# Side-chain replacements in a minibinder against D,D-heptose 1,7-bisphosphate phosphatase

This site on D,D-heptose 1,7-bisphosphate phosphatase posed a mixed chemical problem. A binder had to cover a helical surface of leucine, isoleucine and alanine while accommodating the charged side chains and polar backbone of the surrounding loops. All structures and binding changes were computed, not measured in the laboratory.

Target sequence: MNKRPAVFFDRDGVLNHDIGYLYRKEDFQWIDGAIQAIKYFNDHGYWVFVITNQSGVARDFYCEADVRTLHSWMNQELGRHNAHIDDFYYCPHHTEGKIEQYRADCTCRKPKPGMILKAIAEWPINLNKSFIVGDRKSDLEAAQAAGLSGFLFKGGNLYDFIKERLEHAAI

Starting sequence of the 74-residue minibinder: RTPTERFERRLLGDLLEALSAALSLGDYELAEKVRMTFVAIALLDPEDVSQELKDEGMELIERAREGLREEARR

Here is the predicted structure of the unmutated complex.
Amino acid sequence: MNKRPAVFFDRDGVLNHDIGYLYRKEDFQWIDGAIQAIKYFNDHGYWVFVITNQSGVARDFYCEADVRTLHSWMNQELGRHNAHIDDFYYCPHHTEGKIEQYRADCTCRKPKPGMILKAIAEWPINLNKSFIVGDRKSDLEAAQAAGLSGFLFKGGNLYDFIKERLEHAAI
Amino acid sequence: RTPTERFERRLLGDLLEALSAALSLGDYELAEKVRMTFVAIALLDPEDVSQELKDEGMELIERAREGLREEARR
Repeated sequence: MNKRPAVFFDRDGVLNHDIGYLYRKEDFQWIDGAIQAIKYFNDHGYWVFVITNQSGVARDFYCEADVRTLHSWMNQELGRHNAHIDDFYYCPHHTEGKIEQYRADCTCRKPKPGMILKAIAEWPINLNKSFIVGDRKSDLEAAQAAGLSGFLFKGGNLYDFIKERLEHAAI
Repeated sequence: RTPTERFERRLLGDLLEALSAALSLGDYELAEKVRMTFVAIALLDPEDVSQELKDEGMELIERAREGLREEARR
């Protein structure tokens, strides 16, 4: 099985507008260019992953099943555009969580690299050509700890942002 | 998958478990060595991972497992 490059997307603030504790499809709104960016990577031999902190689970605002349901729905929507996310990694933990099961200083909450490292162990990833797109410093710190480069998205059209960055990397 | 590819994936999985163990034990020096070794292996094609690097990975895994066994005896 040949290794392929991967793109790791933060979810909230990168793929979807961040409303805080988003868990319902009715509240979900794609960032402009997000679907196009995912499809571009699907079409160019990349694995496409989501890496997201979901402390709402620890805070009892929603459950893990709600997270998985939303992620399944996201892939259904992407399928209408002949696009897909290969896997979703989420961290349900927080040290100040209400739910004891999830109140932990875990290995996966960004800026720790645990979710990225798990994907690397589970998928044949060419790490040298892989990167993260996040909107916070913690995303870039998680990437650095996992041996990845990263780009800080600051809003606007995600596909245009990525296209510009890829043109510079190809130089 | 080749035998070399299967070994690499198993080694990376075991290193991830070792990282979790080291962190749970509060052994942050071990955790950092495990993380660095994981990344060094993951950066290479399976065929390019030296025996020395494989041996280092296995030693770190055993250190983490022994730490868990010692903790369990307390």

Each variant was made from, and compared with, the parent sequence, meaning the best design up to that point.

## 1. R9Y

R9, in helix 1 of the binder, only grazed target residues A121 to P124. With tyrosine there, the modelled interface improved, and the replacement was kept. Y9 formed a backbone-to-backbone hydrogen bond with target A121. The binder also shifted, its R6 gaining a salt bridge to target E122 as its E8 lost one to target K3. Since the new hydrogen bond did not involve the ring, the benefit may have come from this repositioning.

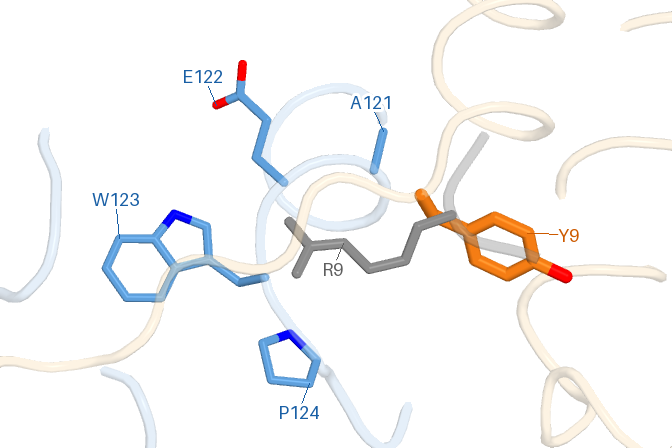
R9Y beside target A121, E122, W123 and P124, with the old side chain gray, the new one orange and the target residues blue. The close-ups each come from a single predicted structure, whose polar contacts are dashed; the text counts only contacts that most of the models share.

## 2. L43K

In helix 2, binder L43 rested against target L127. Predicted affinity rose with lysine, which entered the parent sequence. K43 still touched L127, reached target G147 and made a backbone hydrogen bond to target N128. Its methylene chain probably stood in for leucine, while its charged tip could remain solvated.

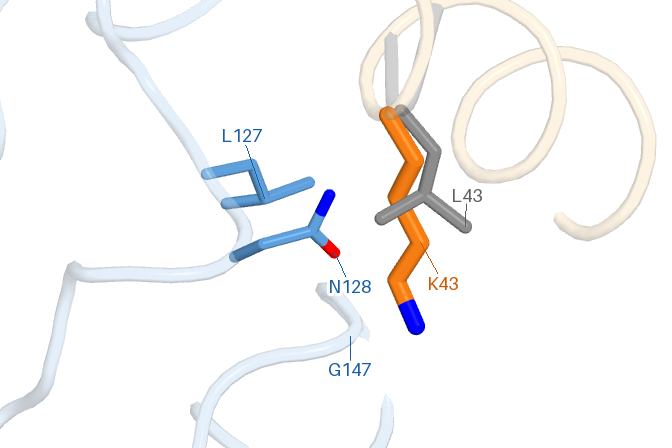
L43K with target L127, N128 and G147.

## 3. L19Y/L23Y

Two leucines of binder helix 1 were replaced: L19, which brushed target L117, and L23, which lay against target T107. The variant ranked far higher, and both replacements were carried forward.

Y19 packed against target T107, P113 and L117. Y23 kept the T107 contact and added packing and hydrogen bonds with target D105 and K112. The binder moved again, restoring its E8 salt bridge, settling Y9 on target A121 and P124, and releasing the R6 contacts. Tyrosine's broad ring and hydroxyl plausibly suited this partly polar surface, although the variant did not separate the two contributions.

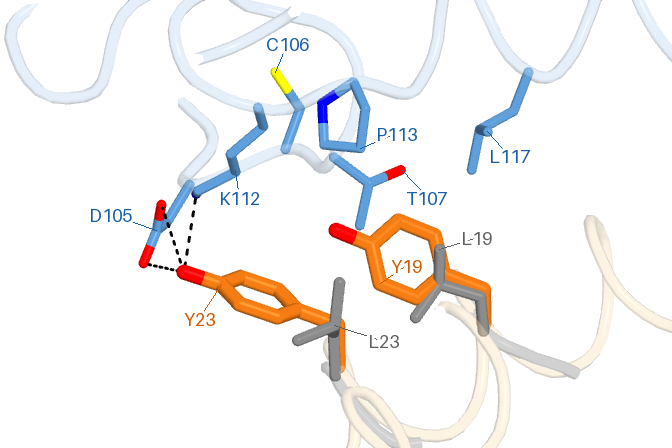
L19Y/L23Y with target D105, C106, T107, K112, P113 and L117.

## 4. R1N/R35M

Binder R1 had no stable target contact, whereas R35 in helix 2 lay against target P113 and A145 and hydrogen-bonded to the A145 backbone. Predicted affinity fell sharply, and the parent sequence stood. M35 retained only P113, while the binder's E8 salt bridge and the contact of its Y19 with P113 disappeared. Methionine cannot donate arginine's hydrogen bond, a likely cause, though an effect of R1N was not excluded.

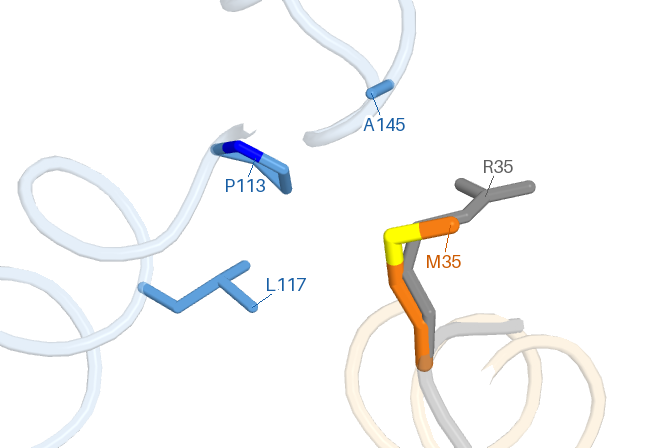
R35M with target P113, L117 and A145.

## 5. E8I/Y9N

In binder helix 1, E8 formed a salt bridge with target K3, and Y9 covered target A121 and P124. The double replacement was predicted to be damaging and was dropped. Neither new residue held a contact, and binder L12 lost its packing on A121. Removal of the charge, the ring or both may have loosened this end of the helix.

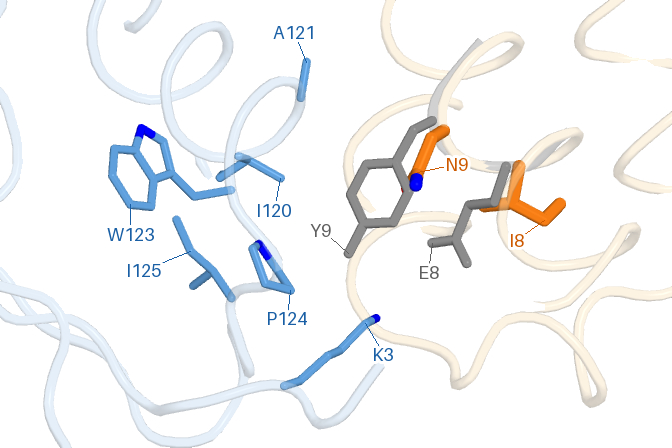
E8I/Y9N with target K3, I120, A121, W123, P124 and I125.

## 6. Y19S

Binder Y19 spanned target T107, P113 and L117. With serine, the modelled interface deteriorated severely, so tyrosine stayed. S19 made no lasting contact, and the binder shifted, giving up its E8 and Y9 interactions for new ones through E5 and R6. Serine was presumably too short to reach the surface that the ring had covered.

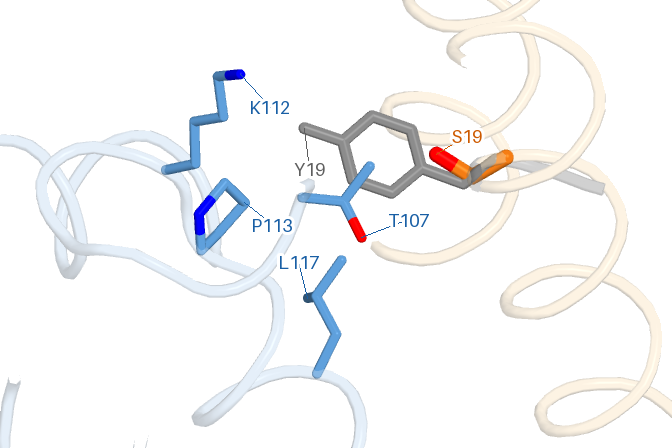
Y19S with target T107, K112, P113 and L117.

## 7. E71A

E71, in binder helix 3, had no consistent partner on the target. The alanine variant ranked about level with the parent sequence and was not adopted. A71 likewise made no steady contact, as expected for a position outside the interface.

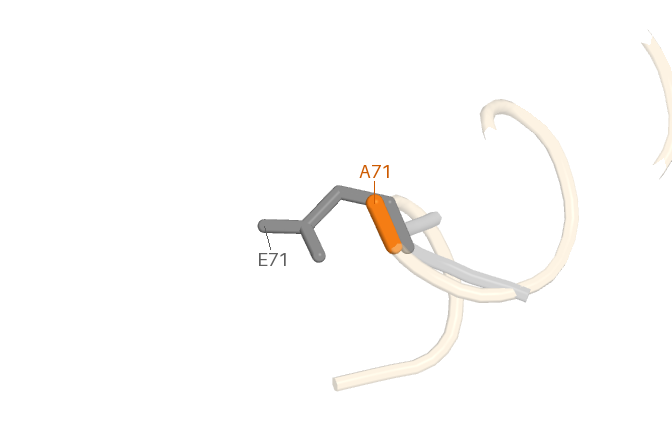
E71A, with no target residue near enough to be drawn.

## 8. A42Q

Binder A42, in helix 2, lay just within reach of target K3, I120 and L127. Glutamine was predicted to be highly damaging and was rejected. Q42 packed against I120 and L127 and hydrogen-bonded to the backbone of target I125, but binder K43 and L44 lost their backbone hydrogen bonds to target N128 and K3. The added bulk probably kept the neighbouring backbone from approaching closely.

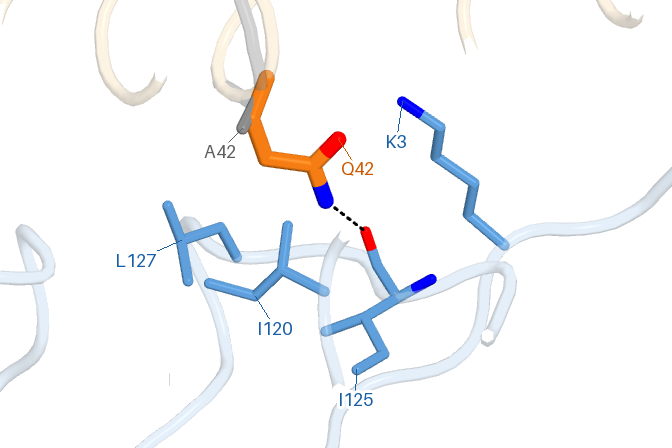
A42Q with target K3, I120, I125 and L127.

## 9. V39I

V39 of binder helix 2 sat against target A146. Isoleucine left predicted affinity essentially unchanged, and valine was retained. I39 also reached target G147, and binder A42 gained a backbone hydrogen bond to target K3. There was apparently room for another carbon, but the added contacts brought no clear benefit.

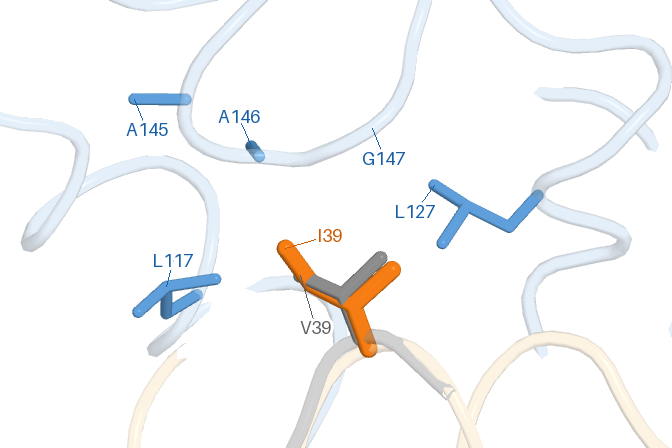
V39I with target L117, L127, A145, A146 and G147.

## 10. E8Y

Binder E8 was paired with target K3 through a salt bridge. Tyrosine was predicted to be advantageous and joined the parent sequence. Y8 both packed against K3 and hydrogen-bonded to it, and binder A42 gained a backbone hydrogen bond to the same residue. A ring can cover lysine's aliphatic stem, which may have outweighed the lost charge pairing.

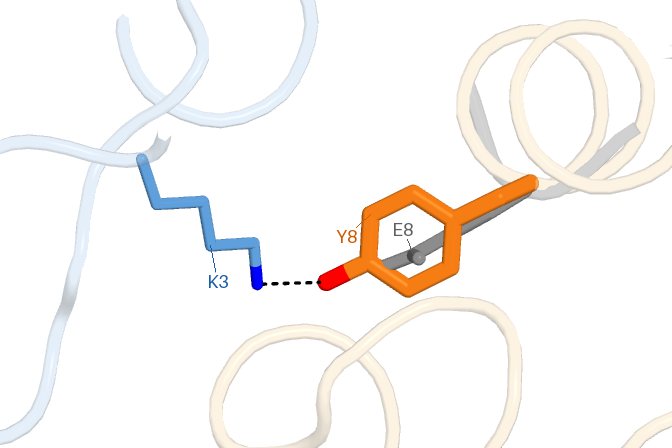
E8Y with target K3.

## 11. P46S

P46, in the binder loop after helix 2, made only glancing contact with target K3. Serine was predicted to be tolerated, without gain, and was not kept. S46 had no stable contact, suggesting that the proline contributed little to the interface.

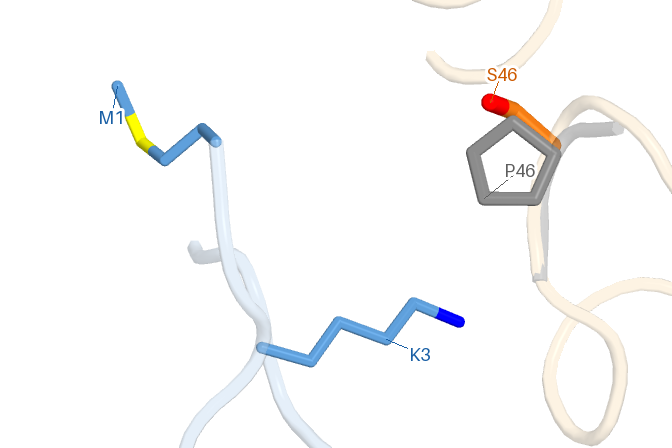
P46S with target M1 and K3.

## 12. E47A

E47, in the same binder loop, did not steadily engage the target. The modelled interface was about as good with alanine, and the parent sequence remained unchanged. A47 found no partner either, so the charge appeared dispensable.

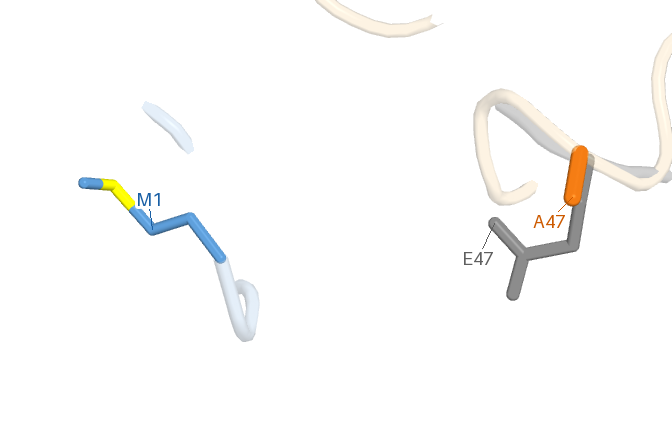
E47A with target M1.

## 13. Y23L

Binder Y23 touched target D105, T107 and K112, hydrogen-bonding to the charged pair. The return to leucine ranked lower and was discarded. L23 kept only T107; binder Y19 and S20 lost their contacts with that residue, and binder R35 lost target P113. The tyrosine therefore seemed both to supply polar interactions and to steady its neighbours.

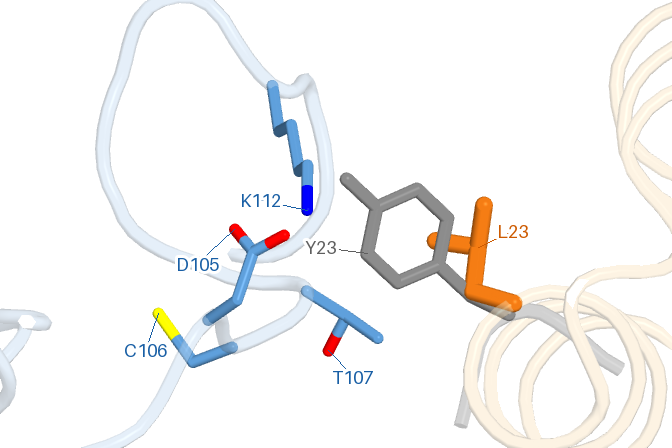
Y23L with target D105, C106, T107 and K112.

## 14. Y19L/V39I

Binder Y19 lay across target T107, P113 and L117, and binder V39 met target A146. Predicted affinity fell, and neither replacement was retained. I39 again added target G147, but L19 only skimmed T107 and L117. Binder S20 lost its hydrogen bond to T107, and Y23 parted from target D105. Because V39I alone had been neutral in an earlier parent sequence, loss of the ring at position 19 was the likelier cause.

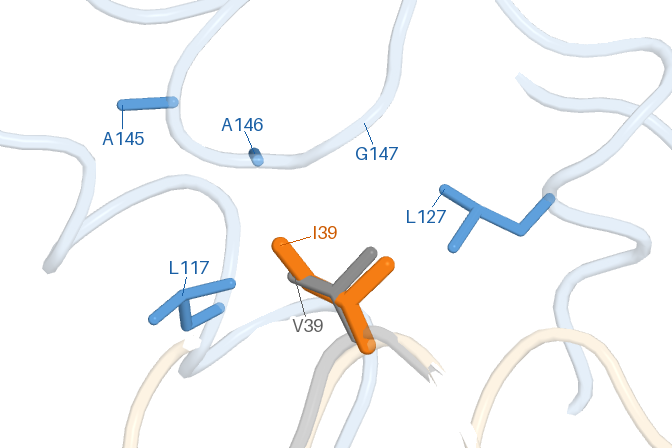
V39I with target L117, L127, A145, A146 and G147.

## 15. D45W

Binder loop residue D45 made marginal contact with target K3. The tryptophan variant ranked far lower and was set aside. W45 packed against target M1 and K3, and binder Y9 reached target W123, but the backbone hydrogen bond between binder K43 and target N128 was lost. The large ring may have displaced the end of helix 2, although the contacts did not fully explain so large a decline.

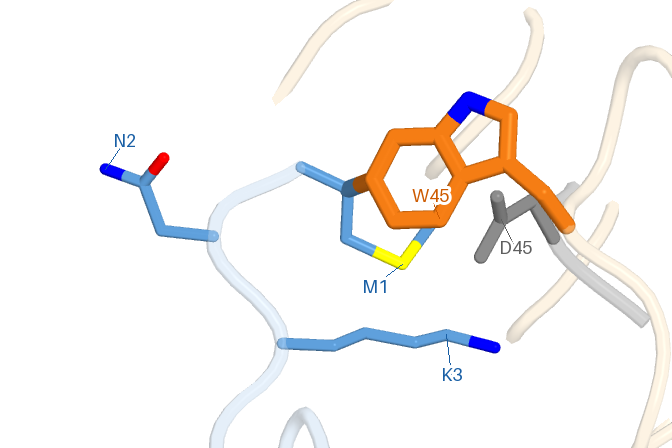
D45W with target M1, N2 and K3.

## The final design and the target's preferences

The best design was variant 10, carrying E8Y/R9Y/L19Y/L23Y/L43K. It ranked far higher than the start, and its interface was predicted with confidence.

Final sequence: RTPTERFYYRLLGDLLEAYSAAYSLGDYELAEKVRMTFVAIAKLDPEDVSQELKDEGMELIERAREGLREEARR

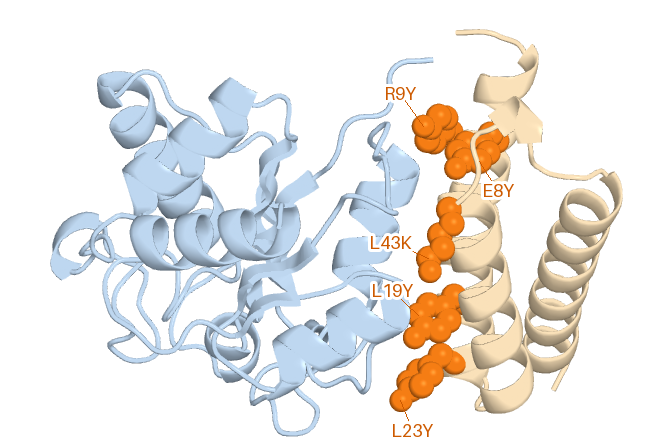
The final complex, with the target pale blue, the binder pale orange and side chains that differ from the start as orange spheres.

The predictions favored a hydrophobic centre bordered by residues able both to pack and to hydrogen-bond. Binder L12, L16 and F38, which were never varied, covered the target helix from L117 to A121. Around them, tyrosine was preferred at binder position 8 against target K3, at 9 against A121, at 19 across T107, P113 and L117, and at 23 beside D105 and K112. In binder helix 2, the predictions favored lysine over leucine at 43, accepted valine or isoleucine at 39, and probably depended on arginine at 35 to bond with the target A145 backbone.

The replacements to avoid were serine or leucine at binder position 19, leucine at 23, and the pairs E8I/Y9N and R1N/R35M. Positions 46, 47 and 71 tolerated the small residues tried. The predictions also favored keeping binder A42 and D45, where larger side chains added contacts of their own but cost backbone hydrogen bonds to the target.